# Side-chain swaps in an antibody against ubiquitin-related modifier 1

The target, ubiquitin-related modifier 1 from Pleosporineae: MSDDATIPITIEFSGGLEILFANQKKYNLSLPTKDESGEPATVAFLVRYLCDHIMKDPRKELFVLDDTVRPGILVLINEADWELEGEDKYQVQKDDHIMFVSTLHGG

The starting antibody Fv: VH: DVQLQESGPSLVKPSQTLSLTCSVTGDLKEFSGLSWIRKFPGNRLEYMGFVIGPVYTFYNPSLKSRISITRDTSKNQYYLDLNSVTTEDTATYYCANDDMDYWGQGTLVTVSA VL: DIVLTQSPATLSVTPGNSVSLSCRASQSIFEGLHWYQQKSHESPRLLIKYVSELASGIPSRFSGSGSGTDFTLSINSVETEDFGMYFCQQDFLARITFGGGTKLEIK

The site includes target strand residues E12, S14, L74, L76, M99, V101 and S102, helical E18 and I19, and loop residues such as G15, K25, E79, T103 and L104. Antibody residues always carry VH or VL, and the rest are the target's. Numbering is sequential along each chain.

All structures and effects here come from a prediction model, and real binding may differ. Each variant is compared with the template, the best design so far, which only a better variant replaces.

## CDR-H2 and the light-chain loops

Does predicted binding go up, go down or stay flat after VH F58→Q + VL Y50→S?

Down, by a large margin. In the template, VH F58 lies against L74 and T103, while VL Y50 hydrogen-bonds to E18 and rests on E18, I19 and N23. With both rings replaced by smaller polar groups, the model finds no reliable way to dock the antibody. Either ring, or both, may be an anchor.

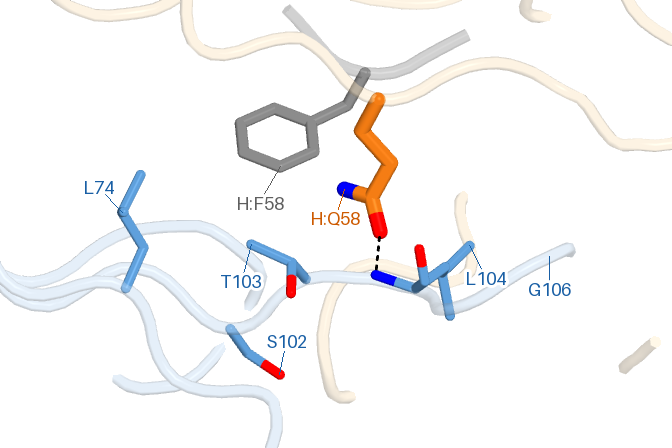
VH F58→Q near L74, T103 and L104, with the old side chain in gray, the new one in orange and target residues in blue. Each close-up shows one of several predicted models, with close polar atoms joined by dashes; the description keeps to bonds found in a majority of the models.

Is VH Y56→L + VL G32→L expected to bind at least as well as the template?

Yes, and better, so it becomes the template. VH Y56 touched L74, L76 and D81 and hydrogen-bonded to the D81 backbone, whereas the leucine sits on L76 and V101. VL G32 only grazed I19, but VL L32 covers G16 and I19.

The pose shifts, giving VL L93 a backbone hydrogen bond with G15 and contact with T103. Losses include the VH E30 salt bridge to K26 and the contact of VH F58 with L74. A closer nonpolar fit plausibly outweighs them.

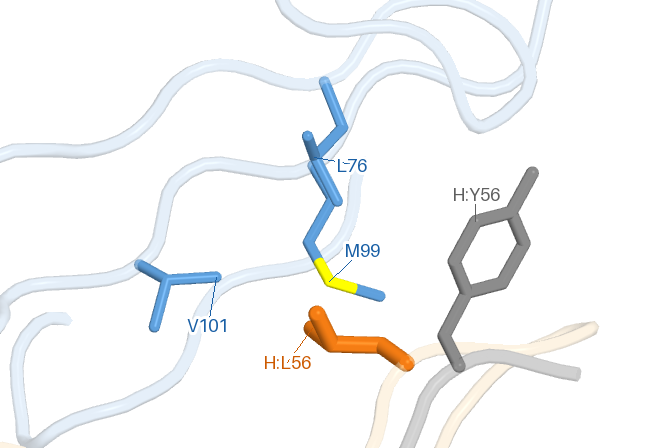
VH Y56→L beside L76, M99 and V101, with the old binder superimposed on the new pose.

Does VH P54→Y + VL F30→L + VL A94→S gain or lose predicted affinity?

It gains, and all three swaps carry forward. VH Y54 lies against E79, as the proline did. VL L30 meets I19, where the phenylalanine met L62. VL A94 hardly reached G15 and S102, but the serine hydrogen-bonds to the S102 backbone, and elsewhere VH K29 gains a backbone hydrogen bond to K26. A small hydroxyl suits an exposed stretch of backbone, though the credit cannot be divided among the swaps.

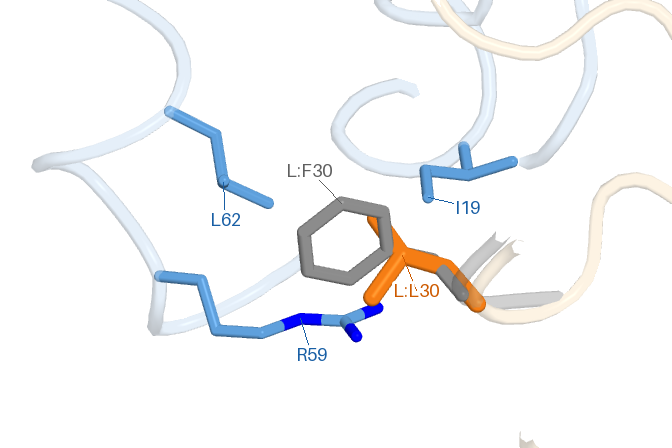
VL F30→L among I19, R59 and L62.

## CDR-H1, CDR-H2 and CDR-L3 along the target's strands

Which way does predicted binding move with VH S32→H + VL L93→Y?

Down. VH S32 hydrogen-bonds to E12, while the histidine merely leans on it. VL Y93 keeps the leucine's backbone bond with G15 and its contacts with T103 and L104, and also reaches R70. VH E30 regains its salt bridge to K26 as VH K29 loses its bond there. The added contacts do not appear to repay the larger side chains.

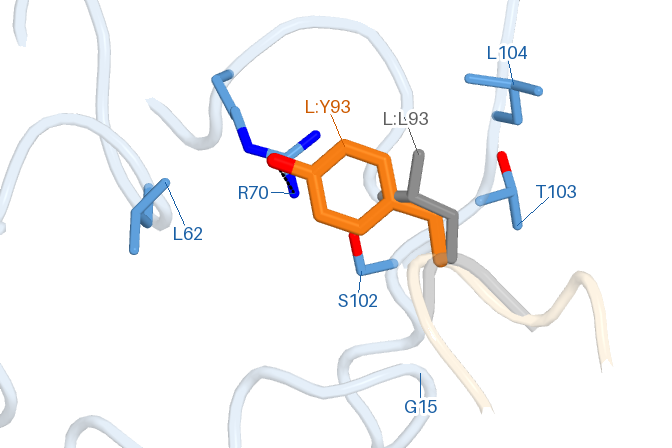
VL L93→Y near G15, R70, T103 and L104.

With the template as the bar, is VH G33→I + VH L56→T predicted to clear it?

Yes, it surpasses the template and takes its place. VH G33 made no lasting contact, and the isoleucine now rests on M99. VH L56 had come to touch L74, L76 and V101, while the smaller threonine keeps only L76. VH I52 also reaches L76, and VL S94 adds a backbone-to-backbone bond with S102. Covering the nonpolar methionine is a likely benefit, and the threonine may leave its neighbours room to settle.

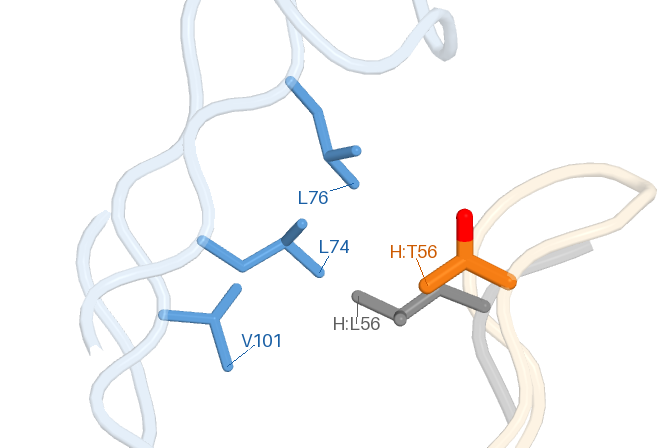
VH L56→T beside L74, L76 and V101.

Is affinity expected to rise or fall with VH F58→H + VL L93→Y?

It falls sharply. VH F58, which in this template lies on both L74 and T103, gives way to a histidine that only brushes T103. VL Y93 trades G15, T103 and L104 for R70 and P71, and the pose shifts. The more polar imidazole is probably a poor partner for L74, and the tyrosine may not fit the leucine's space.

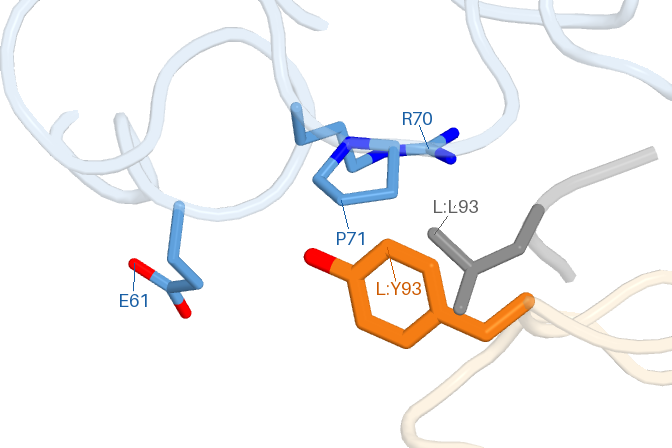
VL L93→Y near E61, R70 and P71, with the old binder superimposed on the new pose.

On the present template, does VH S32→H + VL L93→Y send predicted binding up, down or neither?

Far down. VH H32 gives up the serine's bond to E12 and lies against H97 and M99. VL Y93 keeps the contacts with G15, T103 and L104 and adds S102. VH T56 loses L76, although VH R71 gains a salt bridge with E79. The pair costs more than before, perhaps because the histidine now crowds VH I33 at M99.

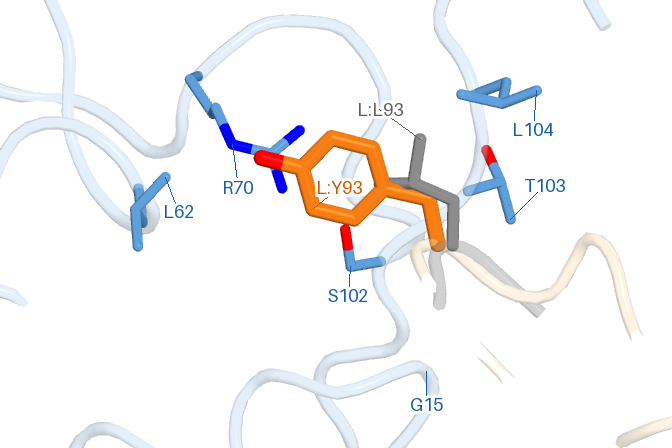
VL L93→Y beside G15, S102, T103 and L104.

Is VH S32→H + VH F58→H expected to match or beat the template?

No, it falls far short. VH H32 again leaves E12 for H97 and M99, and VH H58 keeps T103 but loses L74. VH T56 comes off L76, and VH E30 approaches the like-charged E12. The VH R71 salt bridge to E79 reappears without rescuing the design. With VL L93 untouched, the heavy-chain swaps are enough for a large predicted loss.

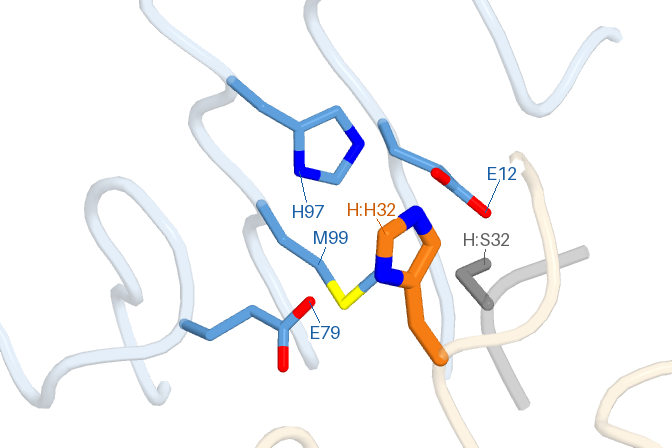
VH S32→H among E12, E79, H97 and M99.

Does VH S32→H + VH F58→H + VL I29→V lose or gain modelled affinity against the template?

It loses, though less severely than the two histidines alone. They make the same contacts as in that variant, and neither isoleucine nor valine at VL 29 holds on to the target. VH Y54 gains a backbone bond with E79, VH R71 pairs with E79, and VL S94 touches T103. Any help from the valine would be indirect, and its own contacts do not explain it.

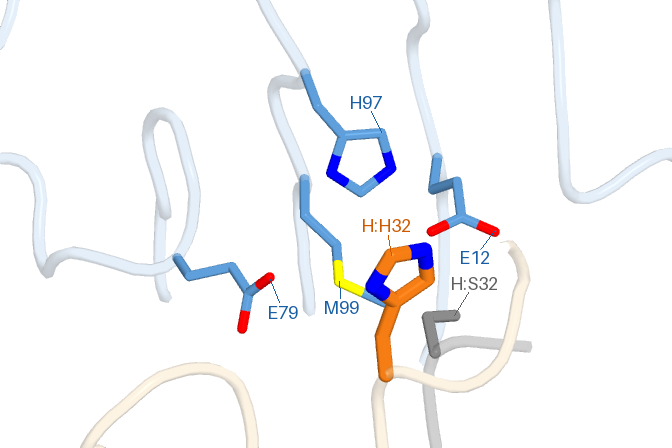
VH S32→H near E12, H97 and M99.

What happens to predicted binding after VH I52→V + VH F58→H + VL L93→Y?

It drops steeply. The shorter VH V52 keeps L76 but loses M99, VH H58 leaves L74 and T103, and VL Y93 exchanges the leucine's partners for P71. In the shifted pose, VL S94 loses both bonds to S102 and VH T56 loses L76, while VH D98 gains a hydrogen bond to S14. The other two swaps already fare badly together, so the valine's share is unclear.

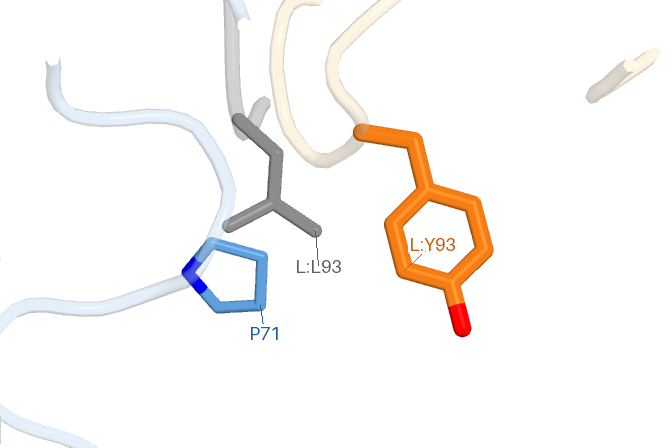
VL L93→Y beside P71, with the old binder superimposed on the new pose.

Does VH K29→S + VH S32→H reach the template's level of predicted binding?

No, it ends up far below. VH K29 only skimmed K26, and the serine makes no stable contact. This time VH H32 keeps the hydrogen bond to E12 while touching M99, yet VH T56 again loses L76. A broken E12 bond therefore cannot explain every loss with this histidine. Its bulk may matter, though it is never tested alone.

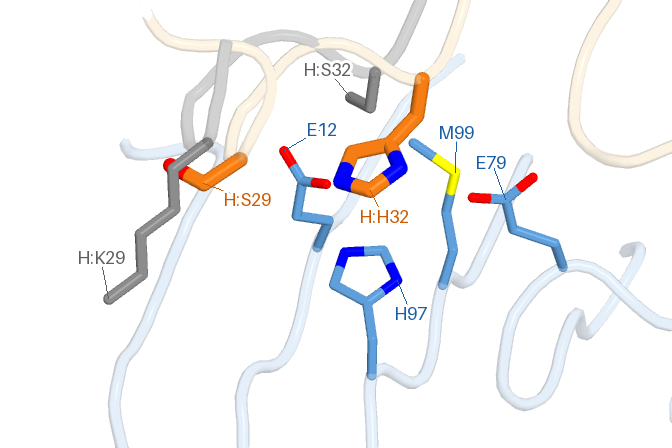
VH K29→S + VH S32→H, shown with E12, E79, H97 and M99.

## The helix and the polar rim

For VH D99→E + VL Y50→S, is the prediction a gain or a loss of affinity?

A large loss. VH E99 preserves the aspartate's salt bridge with K25, but the longer side chain brings its negative charge near E18. VL S50 keeps none of the tyrosine's contacts with E18, I19 and N23. The pose shifts, and VL L93 loses G15 and T103. Both variants with this serine fare very poorly, suggesting that the helix needs the tyrosine's ring and reach, although charge repulsion may contribute here.

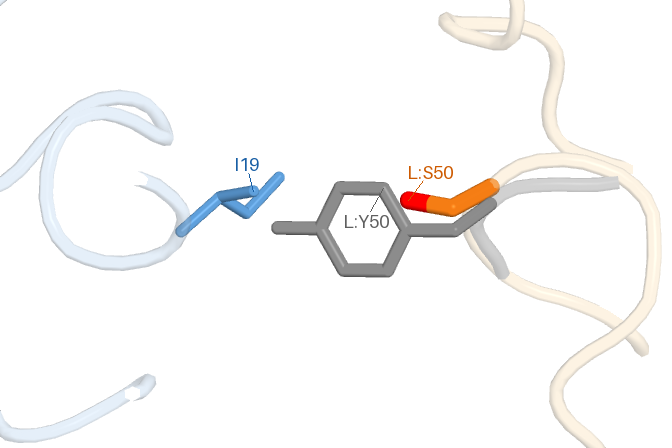
VL Y50→S near I19, with the old binder superimposed on the new pose.

Is modelled binding higher, lower or level after VH K29→F + VH F58→Y + VL S94→F?

Much lower. VH F29 loses the lysine's faint touch on K26, and VH Y58, despite adding only a hydroxyl, no longer holds L74 or T103. VL F94 lies on G15 and V101 but lacks both of the serine's bonds to S102. VH T56 loses L76, VL L93 loses T103, and VH E30 nears the like-charged E79. The extra bulk plausibly pushes the loops off the strands.

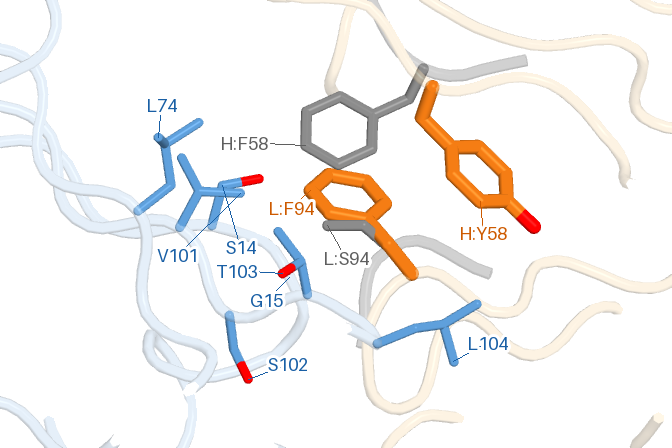
VL S94→F + VH F58→Y, shown with G15, L74, V101, S102 and T103.

Is VH G53→R + VL D91→E predicted to be at least the template's equal?

No, it is far weaker. VH G53 barely met E79, whereas the arginine forms a salt bridge with E12. VL D91 sat near the like-charged E18, while the glutamate pairs with R70 and hydrogen-bonds to S102. These attractive contacts belong to a different pose, however, so they probably replace the template's fit instead of adding to it.

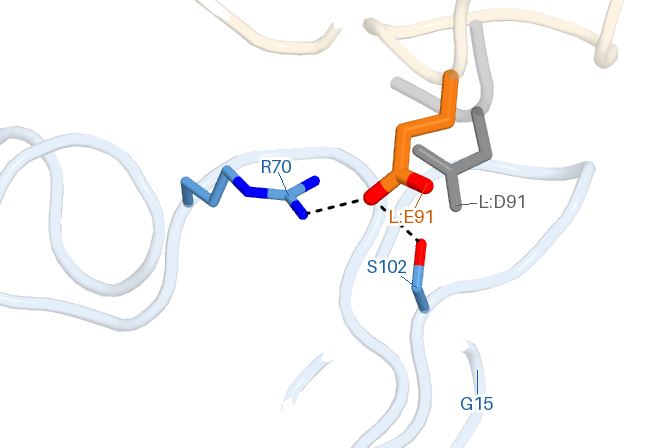
VL D91→E near G15, R70 and S102, with the old binder superimposed on the new pose.

Does VH Y54→W + VL S94→H gain or lose affinity in the model?

It loses heavily. VH W54 rests on E79, as the tyrosine did. VL H94 hydrogen-bonds to S14 and the G15 backbone but abandons both bonds to S102. VH T56 loses L76, while VH R71 pairs with E79. As with phenylalanine, a ring at VL 94 seems unable to stand in for serine, though the tryptophan may share the blame.

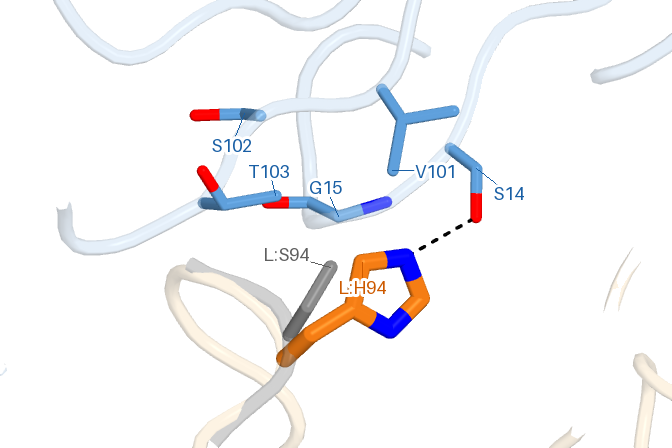
VL S94→H among S14, G15, V101 and S102.

## What this target wants from a binder

The best design carries VH G33→I + VH P54→Y + VH Y56→T + VL F30→L + VL G32→L + VL A94→S. It has a confidently modelled interface and is predicted to bind far better than the starting antibody.

Its sequence: VH: DVQLQESGPSLVKPSQTLSLTCSVTGDLKEFSILSWIRKFPGNRLEYMGFVIGYVTTFYNPSLKSRISITRDTSKNQYYLDLNSVTTEDTATYYCANDDMDYWGQGTLVTVSA VL: DIVLTQSPATLSVTPGNSVSLSCRASQSILELLHWYQQKSHESPRLLIKYVSELASGIPSRFSGSGSGTDFTLSINSVETEDFGMYFCQQDFLSRITFGGGTKLEIK

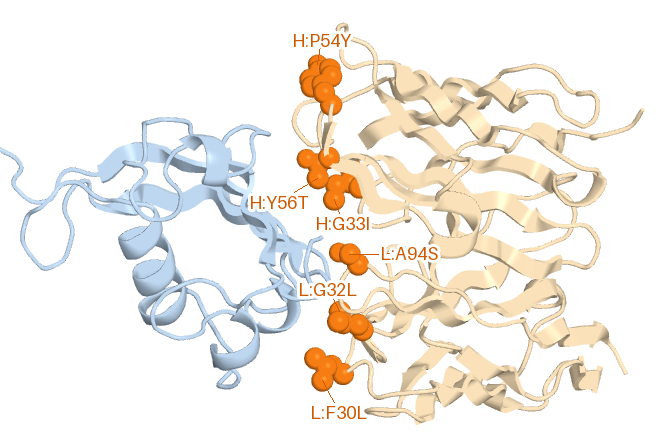
The whole final complex, with the target in pale blue, the binder in pale orange and side chains that differ from the start as orange spheres.

On the strands, the predictions favor close nonpolar cover: VH I33 and VH I52 on M99, VH I52 and a compact VH T56 on L76, and VH F58 on L74 and T103. On the helix, they favor leucines at VL 30 and VL 32 against I19, with VL Y50 spanning E18, I19 and N23.

The favored polar contacts come largely from short side chains and backbone. VH S32 bonds to E12, VH D99 pairs with K25, VL S94 bonds to S102, and VL L93 bonds to G15 while resting on T103 and L104.

The predictions disfavor variants with rings at VH 32, VL 93 or VL 94, polar replacements for VH F58, serine at VL 50, or new salt bridges that come with a different pose. Since no swap is made alone on a template, these preferences are inferred from combinations.